The target was an acyltransferase from Micrococcales, possibly a single domain of it.

Target sequence: MVLTVGDRSKIHQRVSFSHSDDRPITIGDGANFYRGTEMLGPVTIGNNVFINRDAYIRPNTSIGDGVRIGPFVRLISDTHEVGPPSRRAGKSRFDPIVIGAGTWIGASVTVLGGVTIGEGCIIAAGAMVTKDVPDNTLYGGVPARFIRDLPIDDRSGGSSRAASKEPADTAS

Starting nanobody (the binder), numbered sequentially along the chain: EVQLVESGGGLVQAGGSLRLSCAASGSTSRIFRIGWYRQAPGKQRVVVASIYPGNIIKYSNSVKGRFTISRDNAKNTVYLQMNSLKPEDTAVYYCWLRYYSGREYWGQGTQVTVSS

Backbone model:
Amino acid sequence: MVLTVGDRSKIHQRVSFSHSDDRPITIGDGANFYRGTEMLGPVTIGNNVFINRDAYIRPNTSIGDGVRIGPFVRLISDTHEVGPPSRRAGKSRFDPIVIGAGTWIGASVTVLGGVTIGEGCIIAAGAMVTKDVPDNTLYGGVPARFIRDLPIDDRSGGSSRAASKEPADTAS
Amino acid sequence: EVQLVESGGGLVQAGGSLRLSCAASGSTSRIFRIGWYRQAPGKQRVVVASIYPGNIIKYSNSVKGRFTISRDNAKNTVYLQMNSLKPEDTAVYYCWLRYYSGREYWGQGTQVTVSS
């Protein structure tokens, strides 16, 4: 099976999935995808993801739990190598896009291929994201730039076994 | 909860090869990203290679064409095959994973030293 949609998910009419054995689409529980949204596999989406209307999601995109995507968002993993003057759109390639858990992508944001947006981020409406966005930051603009850090105190309680990555000690 | 154990580090001459292994024990469902970071002396820890759901793989530019990440789901093990090693590849290599929830775990690290 090449399309998987988890329990209690709501996929509205005119949402389009292009998938095959080689290009699967996997969507977790509690998804809510609005009309006109289109995605081409492979795409993997976690639990409780909301995607507003008319989003466009290209191959090799991975989305963590609890992400909210505004209307008219474009996740554009595909591009071309720069060709000669006679044909600037050269050889096709897909560079993966990753959106970490809990991130909120504002309306009409475009994300280019190869970008990793961290967890708990906010991307301001209309932004053009061309470079990685660190966890728990607000980025905006064209091209998107750092605006400020966001609060991080609503993580799971004190039982987390994930270590915050600190700058490494000098190894000898 | 998950525990990550790296192995396969060591000393190797430039041009040589090493294969790192990372065995994961505990819950391996809902892993969003698994892979390798490295930390060179005096430098920050940086990503080397990652596997996402659907076997989507991303490499840093410094290792493309020389390193290959792979995963054996039956053994819950992730590998990093490192070929054409250079002195600048000298670092502590860390296995790392992140769940769909954003929770992450790190291994203890394994030293790789590439002599000229």

All structures and effects on binding described here came from a prediction model, and none was measured in the laboratory.

## Mutant 1: F32T and S101W

The binder's F32, in CDR1, lay against target S62, I63, G64 and V98, while S101, in CDR3, only grazed target D65 and A101. The calculation strongly disfavored this pair, and the starting design remained the incumbent. No reliable complex emerged. Threonine probably covered too little of the surface under the ring, though the bulky tryptophan could also have been responsible.

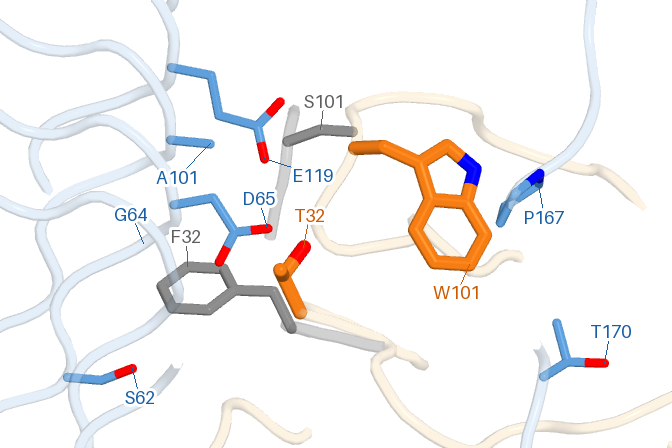
F32T and S101W near target S62, G64, D65 and A101, with old side chains gray, new ones orange and target residues blue. Throughout, dashed lines are the polar contacts of just the one model drawn; some don't hold up in repeat predictions, and the text doesn't count them.

## Mutant 2: Y52A and G102D

Binder Y52, in CDR2, rested on target V98, and G102, in CDR3, brushed target A101 and E119. This mutant was expected to be a much weaker binder and was dropped. Its placement was uncertain, but alanine may have uncovered the valine, and aspartate may have been repelled by the glutamate.

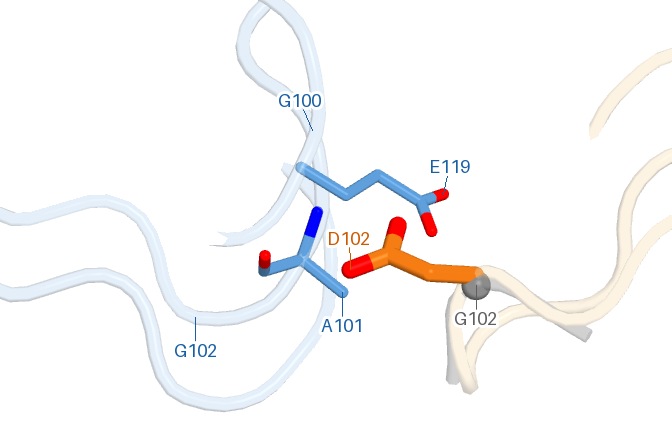
G102D, overlaid on the earlier pose, near target A101 and E119.

## Mutant 3: R98K and E104D

Both replacements were in CDR3. Binder R98 formed salt bridges with target E119 and D135, and E104 lightly touched target A163 and K165. Predicted affinity increased, and this mutant became the incumbent. In a shifted pose, K98 kept E119 and paired with target E166 in place of D135. D104 also sat near E166, normally an unfavorable meeting of like charges, so the contacts did not readily explain the gain.

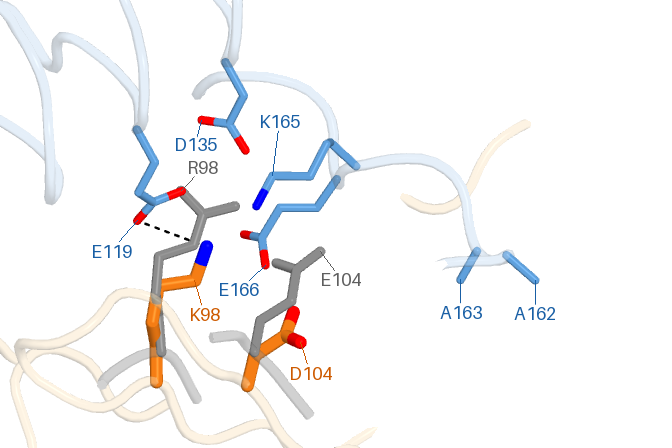
R98K and E104D with target E119, D135, K165 and E166.

## Mutant 4: R30K and P53L

The binder's R30, in CDR1, made a salt bridge with target D65, and P53, in CDR2, sat against the strand residue T44 of the target. The pair ranked far below the incumbent and was not kept. The model could not settle on a complex. Lysine preserved the charge but perhaps not arginine's reach, while losing proline may have loosened CDR2.

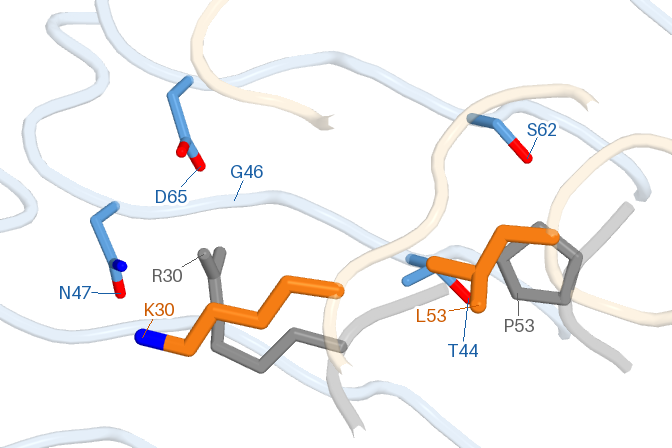
R30K and P53L with target T44, S62 and D65.

## Mutant 5: Y100T and S101G

Binder Y100, in CDR3, lay over target T44 and G46 and made a backbone-to-backbone hydrogen bond with target D65. In the incumbent, S101 also had a backbone hydrogen bond to D65. These replacements were expected to hurt badly and were discarded. The nanobody adopted a different pose, with T100 touching and hydrogen-bonding to D65 and G101 making no lasting contact. Losing the ring while adding a flexible glycine plausibly unseated the loop.

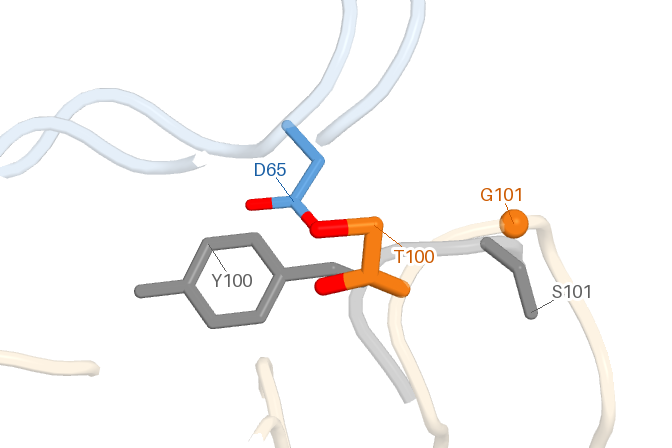
Y100T and S101G beside target D65, with the old binder overlaid on the new pose.

## Mutant 6: S29F and K98E

Binder S29, in CDR1, had no persistent target contact, whereas K98 paired with target E119 and E166. Predicted affinity decreased sharply, so the incumbent stayed. No dependable pose was found. Putting an acid between acidic partners was the likelier cause, although S29F was not tested alone.

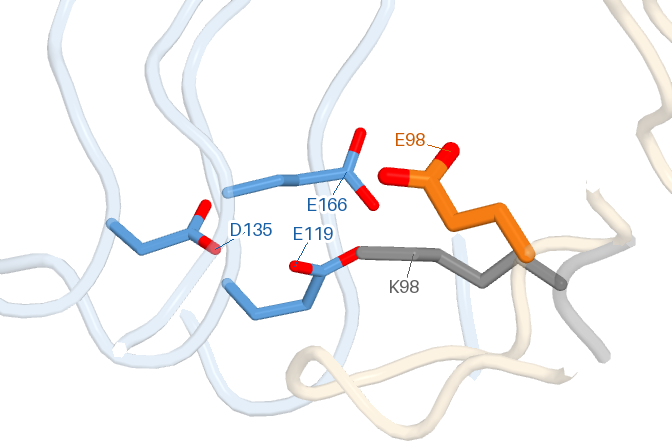
K98E, overlaid on the earlier pose, near target E119, D135 and E166.

## Mutant 7: I56L and S101R

The binder's I56, in CDR2, nestled against target loop residues N60 and P96, and S101 had its backbone bond to target D65. This mutant ranked much lower and was set aside, with no trustworthy complex. Leucine branches differently from isoleucine and may have fitted poorly, or arginine may have crowded CDR3 despite having a charge suited to D65.

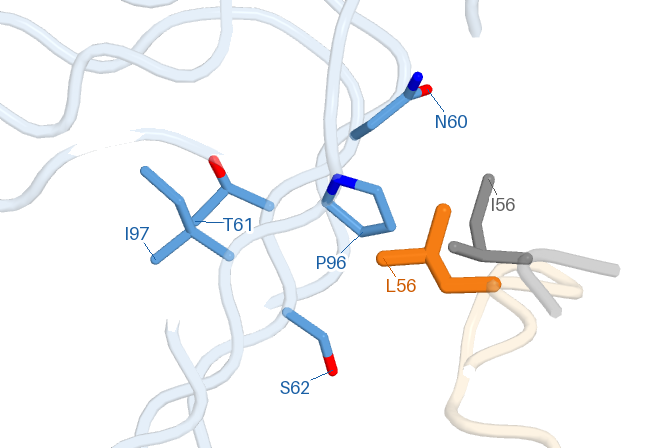
I56L with target N60, S62 and P96.

## Mutant 8: I56V and K98E

Here binder I56, against target N60 and P96, was shortened, and K98, paired with target E119 and E166, had its charge reversed. The calculation heavily disfavored the result, leaving the incumbent in place. Docking was again uncertain. K98E had now fared badly with two different partners, which pointed toward charge repulsion and said little about valine.

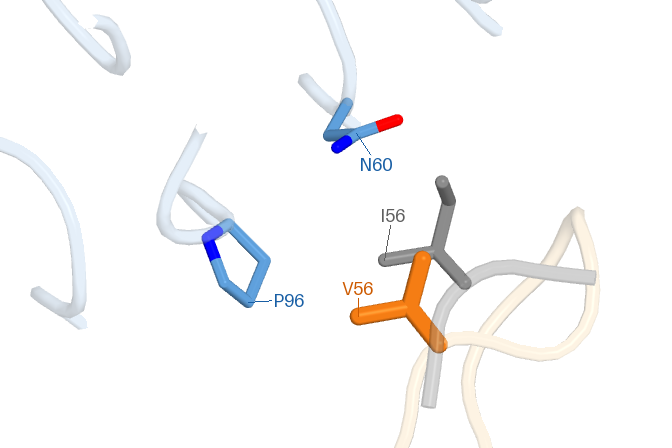
I56V with target N60 and P96.

## Mutant 9: K98R and D104S

Binder K98 bridged target E119 and E166, and D104 lay near the like charge of E166. Predicted affinity was essentially unchanged, and the incumbent was retained. R98 formed salt bridges with target E119, D135 and E166 and hydrogen-bonded to the backbone of target S164. S104 had no steady partner, and binder Y37 gained contact with target P167. The extra contacts brought no evident benefit, suggesting that either basic residue could serve at position 98.

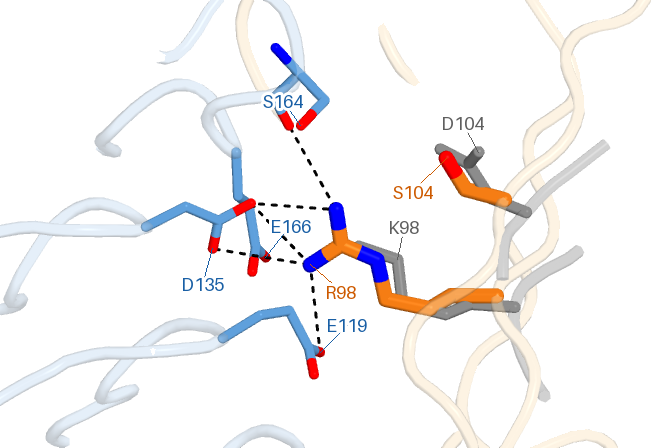
K98R and D104S with target E119, D135, S164 and E166.

## Mutant 10: F32Y and K98I

Binder F32 covered target S62, I63, G64 and V98, and K98 supplied the positive charge facing target E119 and E166. The mutant was expected to bind far more weakly and was abandoned. It could not be placed with confidence. Isoleucine cannot form salt bridges, and the tyrosine hydroxyl may have lacked room, but the two effects could not be separated.

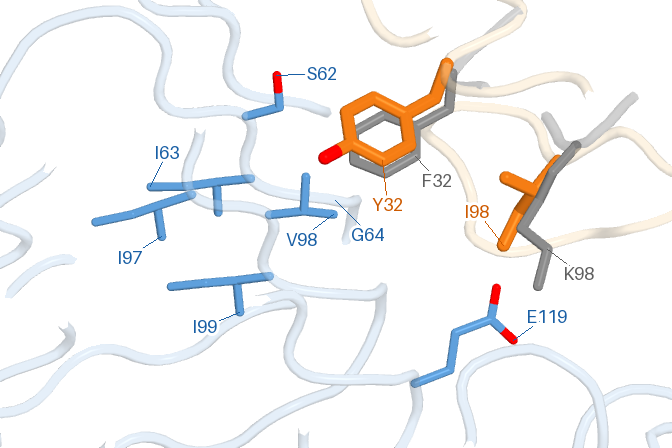
F32Y and K98I with target S62, I63, G64, V98 and E119.

## Mutant 11: P53Y and S101K

The binder's P53 touched target T44, and S101 bonded through its backbone to target D65. A large decrease in predicted affinity ruled this pair out, and no convincing complex formed. Both replacements put long or bulky side chains where compact ones had sat close to the target, so crowding was a plausible cause.

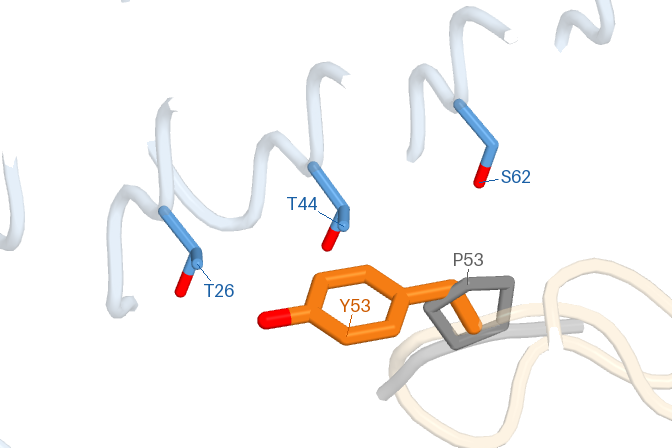
P53Y, overlaid on the earlier pose, near target T26, T44 and S62.

## Mutant 12: K98Y and G102R

Binder K98 was paired with target E119 and E166, while G102 skimmed target A101 and E119. Together the replacements were expected to hurt severely, and neither was carried forward. The pose was unreliable. A positive charge at 102 apparently could not stand in for the one at 98, or the loop needed its glycine.

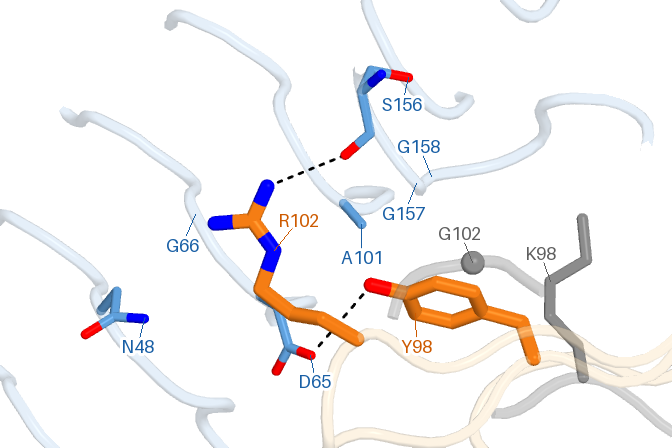
K98Y and G102R with target N48, D65, G66 and A101.

## Mutant 13: Y52W and P53Q

These CDR2 neighbors of the binder contacted the target's strands, Y52 at V98 and P53 at T44. The incumbent held, as the mutant ranked far lower and had no well-defined pose. Tryptophan may have been too large, and every replacement of P53 had now accompanied a steep fall, though always with a second change.

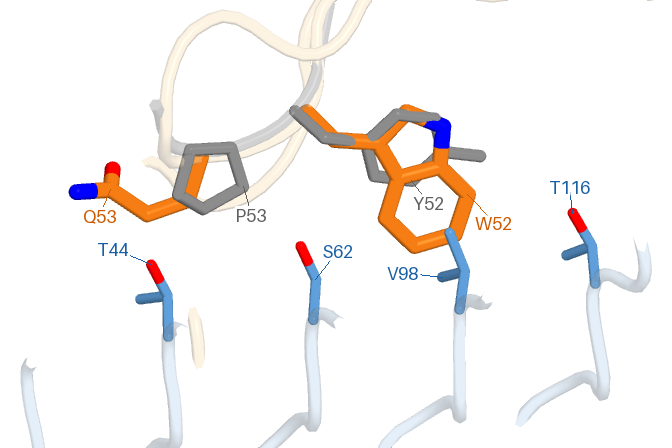
Y52W and P53Q, overlaid on the earlier pose, near target T44, S62, V98 and T116.

## Mutant 14: Y52I and Y100H

Binder Y52 leaned on target V98, and Y100 covered target T44 and G46 while bonding to the backbone of D65. This was expected to be a weaker binder and was not adopted. The pose shifted, but I52 still touched V98. H100 kept the backbone bond and lost T44 and G46, which made the smaller, more polar ring the likelier liability.

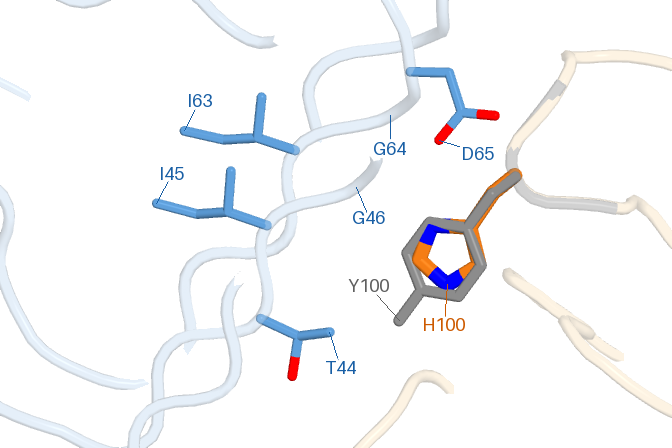
Y100H with target T44, G46 and D65.

## Mutant 15: F32M and Y100A

The binder's F32 sat on target S62, I63, G64 and V98, and Y100 on target T44 and G46. Replacing both was strongly disfavored by the calculation, and the incumbent stood. No credible complex remained, presumably because flexible methionine and tiny alanine could not reproduce the broad contact of aromatic rings.

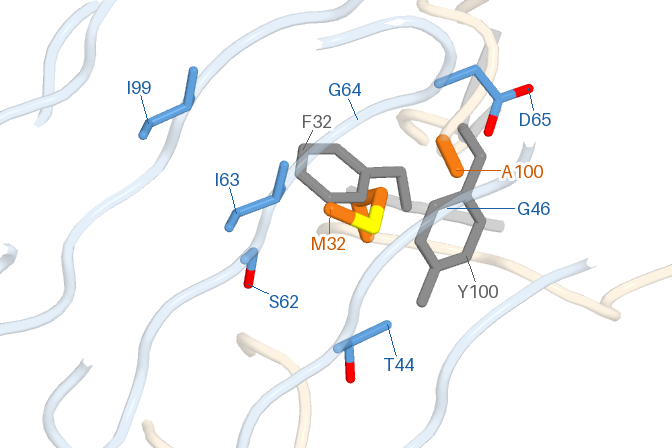
F32M and Y100A with target T44, G46, S62, I63 and G64.

## Mutant 16: Y52L and G54F

In CDR2, binder Y52 rested on target V98, and G54 had no lasting contact. Predicted affinity increased greatly, and this mutant became the incumbent. L52 kept V98, while F54 spread over target P24, P42 and T44. Elsewhere, binder R33 gained contact with target V98, I56 with target P42, and K58 settled against target G114. The phenylalanine probably buried an unused, largely nonpolar patch, and leucine may have let the loop sit closer, but neither was tested alone.

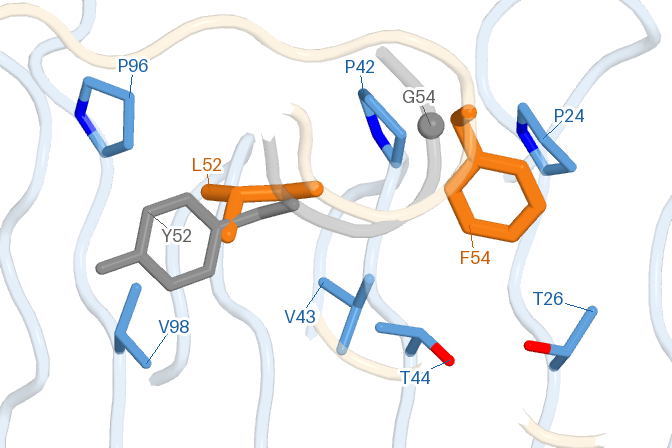
Y52L and G54F with target P24, P42, T44 and V98.

## What the target wants

The best design was mutant 16, carrying Y52L, G54F, R98K and E104D. It ranked far above the start and had a confidently predicted interface.

Final sequence: EVQLVESGGGLVQAGGSLRLSCAASGSTSRIFRIGWYRQAPGKQRVVVASILPFNIIKYSNSVKGRFTISRDNAKNTVYLQMNSLKPEDTAVYYCWLKYYSGRDYWGQGTQVTVSS

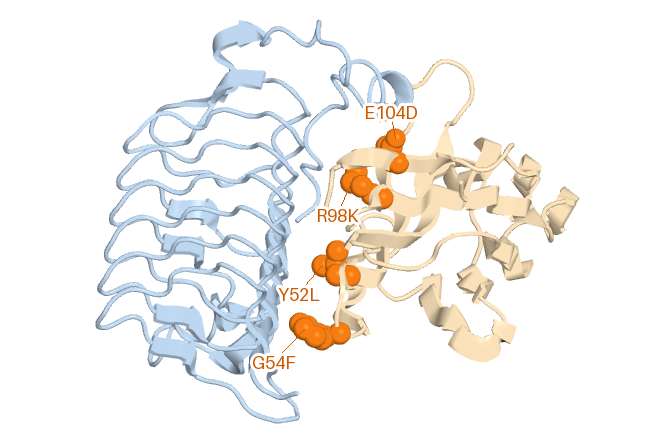
The final complex, with the target pale blue, the binder pale orange and side chains that differ from the start as orange spheres.

The predictions favored nonpolar cover over the target's strands and adjoining loops. Binder F32 lay on target S62, I63, G64 and V98, with a medium-sized aliphatic residue, L52, also on V98. Compact P53 met target T44, aromatic F54 covered target P24, P42 and T44, and I56 fitted against target P42, N60 and P96. Binder Y100 lay on target G46 and hydrogen-bonded to T44 and the backbone of D65.

Around these, the favored designs kept basic side chains: binder R30 for target D65, lysine or arginine at 98 for target E119, and K58, never varied, hydrogen-bonded to target T116 and the backbone of G114.

The calculation disfavored mutants that removed or reversed the charge at binder position 98, replaced F32, P53 or Y100, put alanine or tryptophan at 52, or altered the small residues at 101 and 102. Conservative replacements at 30 and 56 also appeared only in disfavored mutants. Since all replacements came in pairs, these are warnings about combinations, and the blame on any one residue remains an inference.